The target is an Immunity protein 35 domain-containing protein from Streptomycetaceae, or possibly one domain of it: MREQDEALQAAAAFLARSQRDTEPPLAIDTELVRESNGLLIVPYNSVQYLASREAREQLLDCWPILVDLERGDVRFGTLEERHLWKNTSA

The starting design is a 94-residue minibinder: SRELRRLMKKALRLLAKIDPDKAKELSEKVAEKKSFSSRLDELGFYMSLVDNIENFLDRMEAQGLIEDEEALKKLREVLAEMEKKIEEMFAALQ

Predicted structure:
């Protein structure tokens, strides 16, 4: 689990670097983090949504951050990788 | 793709019947996408919107915030059509 803590810190730093000035503040959603096939899947949304969980606060352009646990790469998920997180919620 | 753009416009009109402020916000983000670096980038953009709108609708339903049930039904049908089309186009890239 020590590697997961490091991976979450990397994801949060990546999100902070990726955030545009025109967007509301963003944070990772630590309650929905999960691991699949060597990837840590890290959802994120607005700080406002994460604090309130009110549906109307939810941003609709947030696809998860992926952290490759072997290589340490951090990136936004892509269509090719969608099957890793989508099928488990349906 | 011209068909995905048409479906997205239809989805946004239906979303406006459910939450007009959210539909306006999303319309502005869609309008900002003047070009895509690749076909795969375009498909990913639209699929991320499909997924996120579905999650939003689930949350709205769970919180009892949807009044227009016909708009909801039609919007979910459009989103399913978009997902199927995106999957077909993605398979064709193989």
């Amino acid at each position: 689990m020590r590697e997961q803590d490091e991976a979450l810190q990397a994801a949060a730093a990546f999100l902070a670097r990726s955030q545009r000035d025109t967007e509301p503040p963003l944070a990772i959603d630590t309650e929905l983090v999960r691991e699949s096939n060597g990837l840590l899947i890290v959802p994120y949304n607005s700080v406002q949504y994460l604090a309130s969980r009110e549906a109307r606060e939810q941003l609709l352009d947030c696809w998860p951050i992926l952290v490759d646990l072997e290589r340490g790469d951090v990136r936004f998920g892509t269509l090719e990788e969608r099957h890793l997180w989508k099928n488990t919620s349906a | 793709s011209r068909e995905l753009r048409r479906l997205m416009k239809k989805a946004l009109r239906l979303l406006a019947k459910i939450d007009p402020d959210k539909a306006k916000e999303l319309s502005e983000k869609v309008a900002e996408k003047k070009s895509f670096s690749s076909r795969l980038d375009e498909l990913g953009f639209y699929m991320s919107l499909v997924d996120n709108i579905e999650n939003f609708l689930d949350r709205m339903e769970a919180q009892g915030l949807i009044e227009d049930e016909e708009a909801l039904k039609k919007l979910r049908e459009v989103l399913a059509e978009m997902e199927k089309k995106i999957e077909e186009m993605f398979a064709a890239l193989q």

The site combines a largely loop-built stretch of the target, from Arg53 to Trp63, with a helical patch around Leu79. Target Ala55, Leu60, Trp63 and Leu79 offer nonpolar surface, while Arg20, Arg56, Asp61, Arg82 and Lys86 supply charge. The binder lays helix 3 across this site, with helices 2 and 4 adding further contacts.

Structures and outcomes here, whether gains, losses or no change, are computed rather than measured. Each trial edits the best design so far, called the reference, and is judged against it.

## Trial 1: Position 19

The edit is Asp19 to Trp, in a binder loop where the aspartate forms a salt bridge with target Arg56. The modelled interaction gets weaker, and the reference is unchanged. Tryptophan rests against Arg56 but cannot pair with its charge, and binder Met60 loses contact with the same arginine. Aromatic surface seems a poor substitute for a carboxylate here.

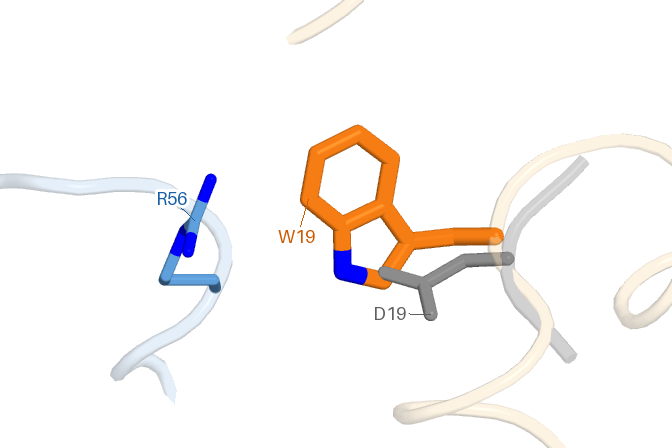
Asp19 to Trp beside target Arg56, with the old side chain gray, the new one orange and the target blue. Only one of the repeated predictions is pictured each time, with dashes for its possible hydrogen bonds; some don't hold up in repeat predictions, and the text doesn't count them.

## Trial 2: Positions 40 and 44

Helix 3 takes two edits, Leu40 to Lys and Gly44 to His. The leucine lies against target Leu79 and Glu80, and the glycine grazes Trp63 and Leu79. The modelled interaction becomes far weaker, and both edits are dropped. The variant cannot be placed reliably on the target, so its contacts are unknown. A charge beside Leu79, a bulky ring in a tight space, or both could be responsible.

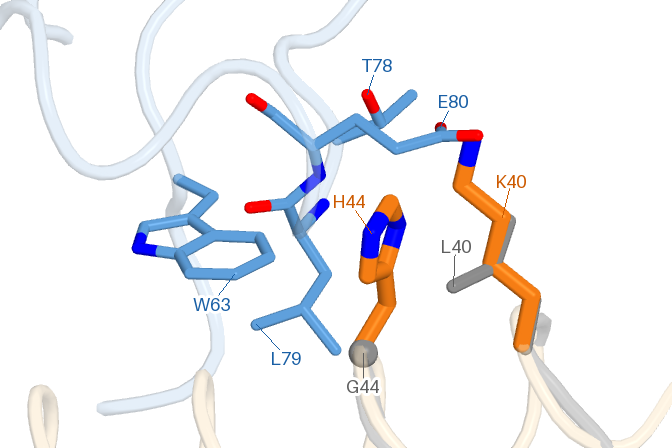
Leu40 to Lys and Gly44 to His, laid onto the reference pose near target Trp63, Thr78, Leu79 and Glu80.

## Trial 3: Positions 74 and 90

In helix 4, Lys74 to Glu accompanies Phe90 to Glu. The lysine has no lasting contact with the target, whereas the phenylalanine covers its Leu79 and Glu80. The result is a weaker modelled interaction, so the reference stands. Glu90 still reaches Leu79 but no longer Glu80. Replacing a ring with an acid near a leucine and another acid is the likelier cause, though the edits are not tested separately.

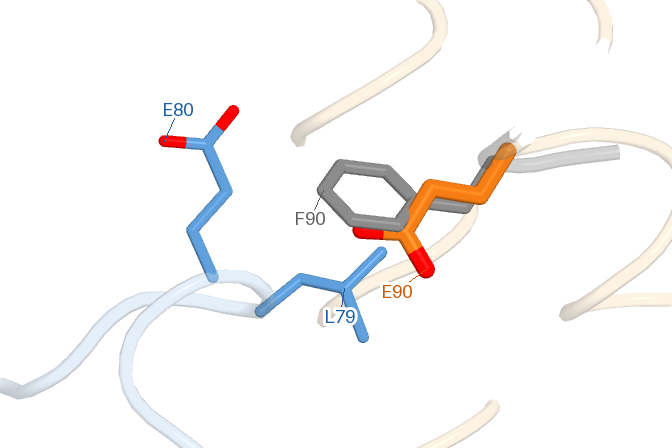
Phe90 to Glu, with target Leu79 and Glu80.

## Trial 4: Positions 49 and 53

Leu49 to Ile and Ile53 to Met alter helix 3 residues that only brush target Leu60. The modelled interaction gets stronger, and this variant becomes the reference. Met53 now settles against Leu60, Ile49 remains at its margin, and binder Asn52 gains a backbone hydrogen bond with target Gln58. The longer, flexible methionine may fill a gap, although neither edit can be credited alone.

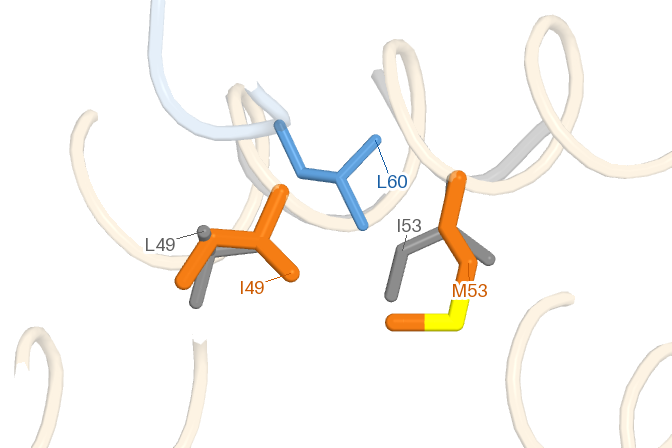
Leu49 to Ile and Ile53 to Met around target Leu60.

## Trial 5: Positions 47 and 55

Met47 to Tyr is paired with Asn55 to Leu, both in helix 3. The methionine sits among target Trp63, Leu79 and Arg82, while the asparagine skims Gln58. Little changes in the modelled interaction, and neither edit is kept. Tyr47 retains the methionine's partners and adds a hydrogen bond to Arg82; Leu55 stays peripheral. Binder Arg59 loses its packing against target Tyr49 and Ala55, so gains and losses may cancel.

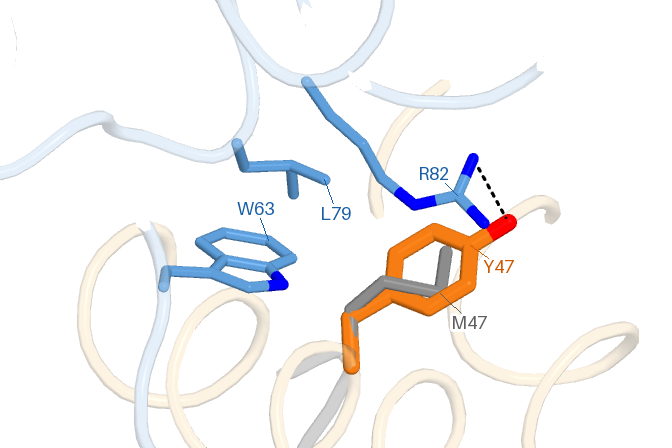
Met47 to Tyr among target Trp63, Leu79 and Arg82.

## Trial 6: Positions 26 and 44

The edits are Leu26 to Val in helix 2 and Gly44 to Ser in helix 3. The leucine contacts target Leu60, and the glycine scarcely reaches Trp63 and Leu79. Together they strengthen the modelled interaction and are carried forward. Val26 keeps the Leu60 contact, while Ser44 meets target Trp63 and Thr78 and hydrogen-bonds to the backbone of Leu79. A small hydroxyl group plausibly suits a space that histidine may have overfilled, but the valine could also contribute.

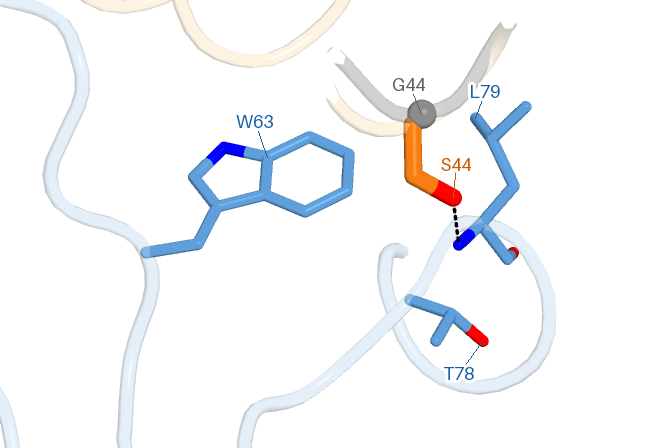
Gly44 to Ser, with target Trp63, Thr78 and Leu79.

## Trial 7: Positions 51 and 59

Asp51 to Gln and Arg59 to Val both fall in helix 3. The aspartate pairs with target Arg82 and touches Lys86. The arginine lies against target Tyr49 and Ala55 and hydrogen-bonds to Tyr49, Gln58 and the Arg53 backbone. A far weaker modelled interaction follows, and the edits are discarded. Gln51 bonds to target Trp85 instead, and Val59 reaches only Ala55. The lost salt bridge and the shortened reach may both matter.

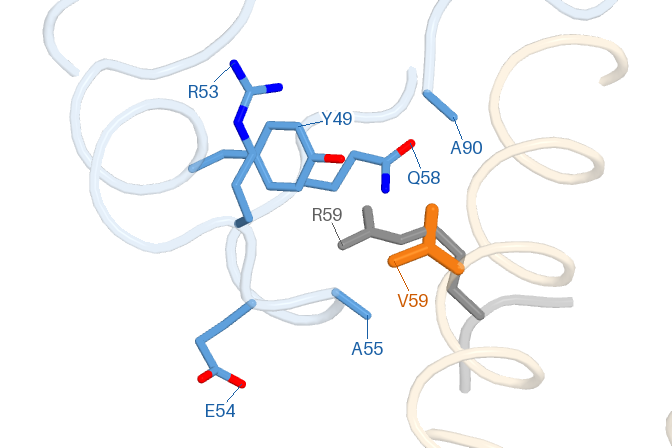
Arg59 to Val near target Tyr49, Arg53, Ala55 and Gln58.

## Trial 8: Position 25

Glu25 to Tyr changes a helix 2 residue in glancing contact with target Gln58 and Leu59. The modelled interaction stays about the same, and the reference keeps glutamate. The tyrosine ring does lean on target Pro24 and Leu59, but added surface at this edge of the site apparently counts for little.

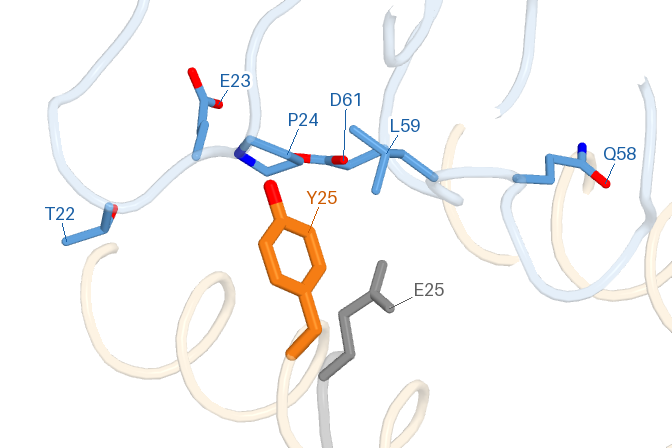
Glu25 to Tyr beside target Pro24, Gln58 and Leu59.

## Trial 9: Position 48

In helix 3, Ser48 to Met replaces a small residue lying against target Trp63. The modelled interaction grows stronger, and the edit joins the reference. Met48 extends across target Asp61, Cys62 and Trp63. Binder Asp51 also gains a hydrogen bond to Trp63, and binder Gln63 bonds to the target backbone at Arg53 and Ala55. Here the gain belongs to a single edit, probably because a flexible nonpolar chain fills space that serine leaves open.

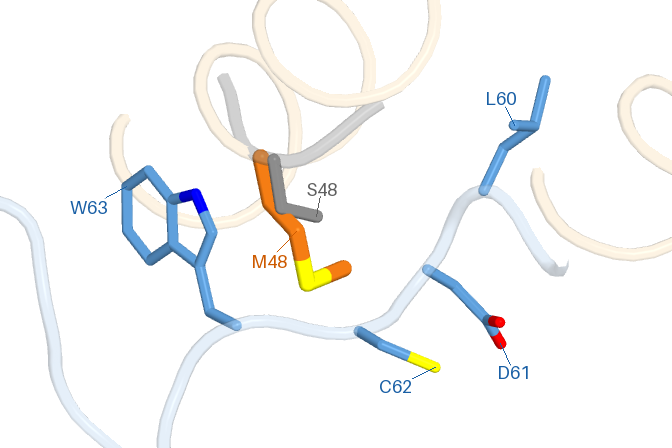
Ser48 to Met alongside target Leu60, Asp61, Cys62 and Trp63.

## Trial 10: Positions 48 and 63

Met48 to Tyr comes with Gln63 to Asn, further along helix 3. The methionine spans target Asp61 to Trp63, and the glutamine bonds to the backbone of Arg53 and Ala55. This pair leaves the modelled interaction far weaker and is not retained. Tyr48 contacts only Trp63, and Asn63 has no persistent partner. A rigid ring may follow the loop poorly, and an amide one carbon shorter may fall short of the backbone; their shares cannot be separated.

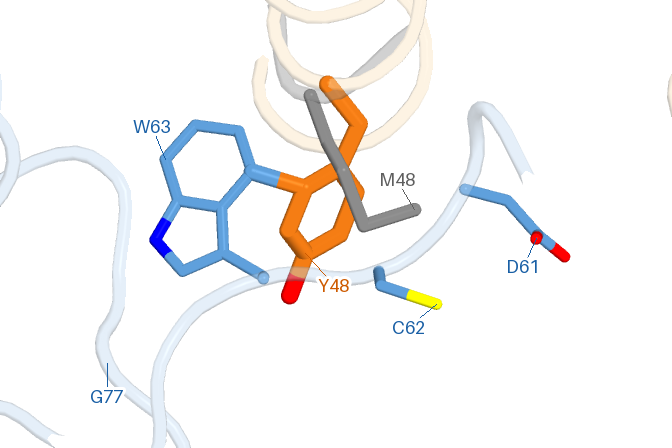
Met48 to Tyr, with target Asp61, Cys62, Trp63 and Gly77.

## Trial 11: Positions 25 and 52

Glu25 to Asp in helix 2 is combined with Asn52 to Gly in helix 3. The glutamate skirts target Gln58 and Leu59, while the asparagine touches Leu60 and bonds to the backbone of Leu60 and Cys62. The modelled interaction holds roughly level, and the reference stays. Asp25 makes no steady contact, and Gly52 hardly reaches Leu60. The contacts do not explain why giving up those hydrogen bonds costs so little.

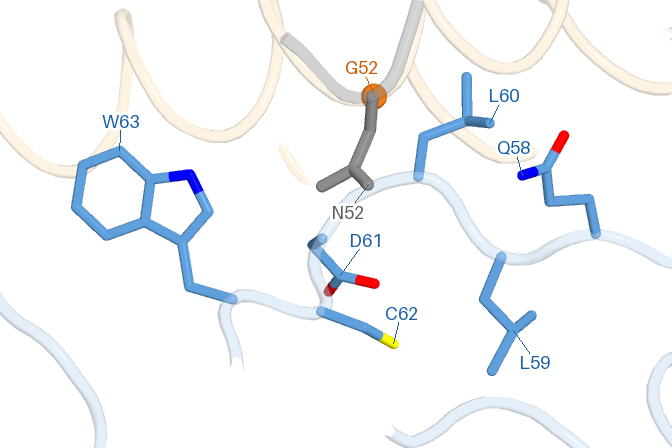
Asn52 to Gly beside the target loop from Gln58 to Trp63.

## Trial 12: Position 59

The edit is Arg59 to Lys, in helix 3. In the current reference the arginine rests on target Tyr49 and Ala55 and hydrogen-bonds to Tyr49. There is no clear change in the modelled interaction, so arginine remains. Lysine keeps both packing partners without the hydrogen bond. Set beside the valine variant, this suggests that a long, positively charged side chain is enough.

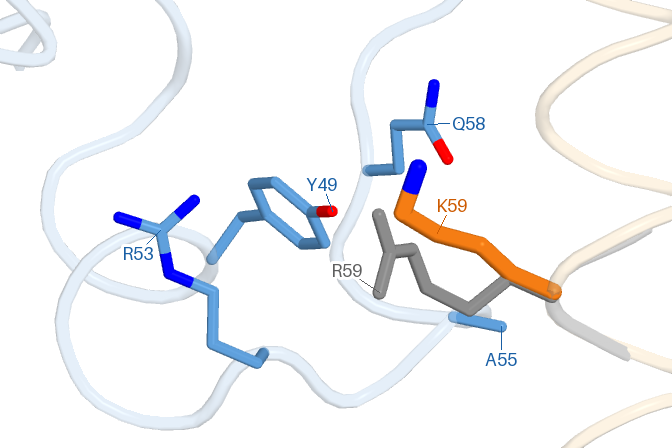
Arg59 to Lys, with target Tyr49, Arg53, Ala55 and Gln58.

## Trial 13: Positions 26 and 32

Helix 2 receives Val26 to Phe and Glu32 to Phe. The valine touches target Leu60, and the glutamate forms a salt bridge with Arg20. The modelled interaction weakens, and both edits are set aside. Phe26 still meets Leu60, but Phe32 finds no stable partner. The missing charge pair is a plausible cause, although crowding at position 26 cannot be excluded.

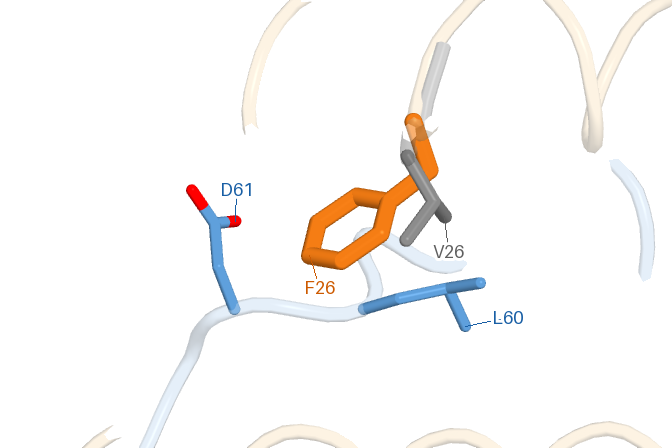
Val26 to Phe near target Leu60 and Asp61.

## Trial 14: Position 29

Lys29 to Gln alters a helix 2 residue that lies along target Asp61 and forms a salt bridge with it. The modelled interaction is weaker, so lysine stays. Glutamine preserves the contact without the charge pairing, and binder Asp51 loses its hydrogen bond to target Trp63. Positive charge appears to be what matters here.

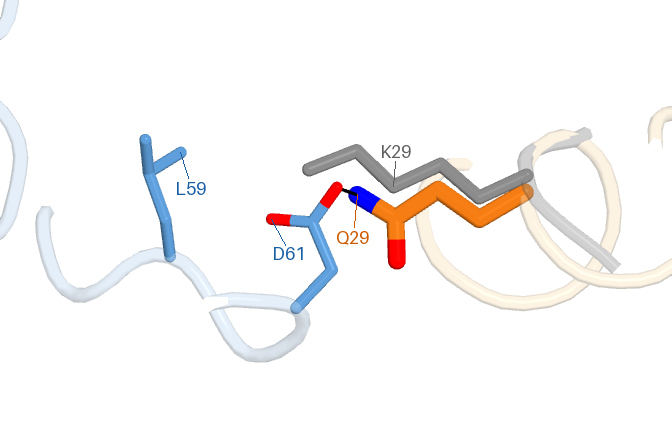
Lys29 to Gln beside target Leu59 and Asp61.

## Trial 15: Positions 26 and 87

Val26 to Ala in helix 2 accompanies Glu87 to Ile in helix 4. The valine contacts target Leu60, and the glutamate pairs with Arg82. The modelled interaction is essentially unchanged, and neither edit is adopted. Ala26 only grazes Leu60, and Ile87 has no regular target contact. Binder Asp51 and Glu83 also pair with Arg82, which may make Glu87 dispensable, just as other binder residues still cover Leu60.

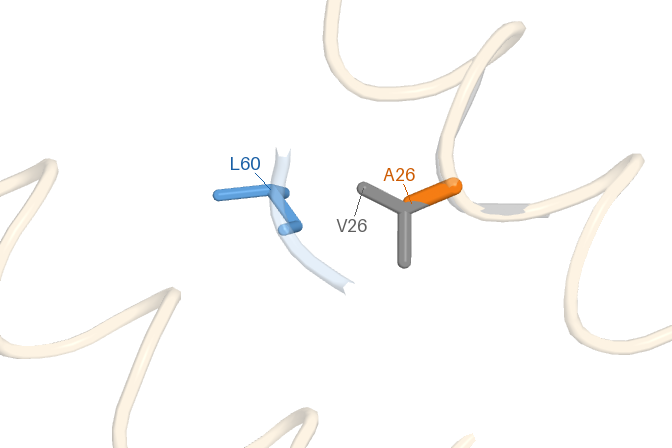
Val26 to Ala, with target Leu60.

## Trial 16: Positions 47 and 52

Met47 to Gln and Asn52 to Leu are both in helix 3. The methionine contacts target Trp63, Leu79 and Arg82; the asparagine touches Leu60 and bonds to the backbone of Leu60 and Cys62. The modelled interaction gets far weaker, and the reference is retained. No dependable arrangement of the complex emerges. Since glycine is tolerated at position 52, lost hydrogen bonds there seem an insufficient explanation. Polarity at 47 or leucine's branched bulk at 52 may be to blame.

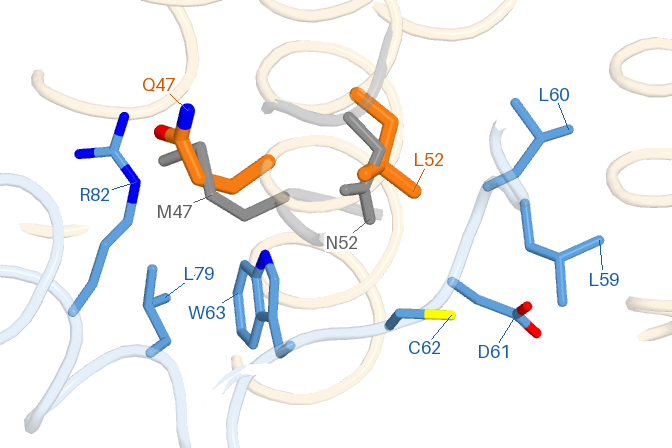
Met47 to Gln and Asn52 to Leu, with target Leu60, Cys62, Trp63, Leu79 and Arg82.

## The resulting design and the target's preferences

The best design is the reference set in trial 9: SRELRRLMKKALRLLAKIDPDKAKEVSEKVAEKKSFSSRLDELSFYMMIVDNMENFLDRMEAQGLIEDEEALKKLREVLAEMEKKIEEMFAALQ

It carries Leu26 to Val, Gly44 to Ser, Ser48 to Met, Leu49 to Ile and Ile53 to Met. Its modelled interaction is far stronger than that of the start, and its interface is predicted with confidence.

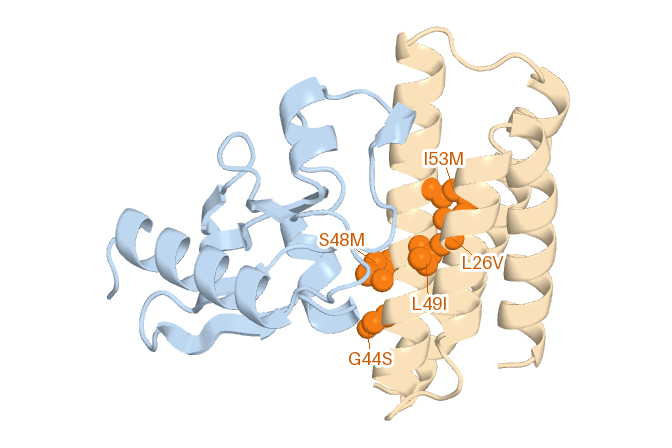
The final complex, with the target pale blue, the binder pale orange and side chains that differ from the start as orange spheres.

The predictions favor a binder whose helix 3 fits closely over target Leu60, Trp63 and Leu79. The clearest preference is for a flexible nonpolar side chain at binder position 48. Paired edits also support a small hydroxyl-bearing residue at 44, methionine or tyrosine at 47, and isoleucine with methionine at 49 and 53. Binder Leu40, Leu43, Phe56, Met60 and Phe90 supply further nonpolar contact, with a modest aliphatic residue sufficing at 26.

Around this core, the predictions favor matched charges: binder Asp19 with target Arg56, binder Lys29 with target Asp61 and, less certainly, binder Glu32 and Asp51 with target Arg20 and Arg82. Reach also seems useful, from arginine or lysine at 59 and glutamine at 63, whereas positions 25 and 87 are forgiving. The changes to avoid are those that erase these charge pairs, shorten 59 or 63, put rings at 44 or 48, or bring charged or strongly polar side chains to 40, 47 or 90.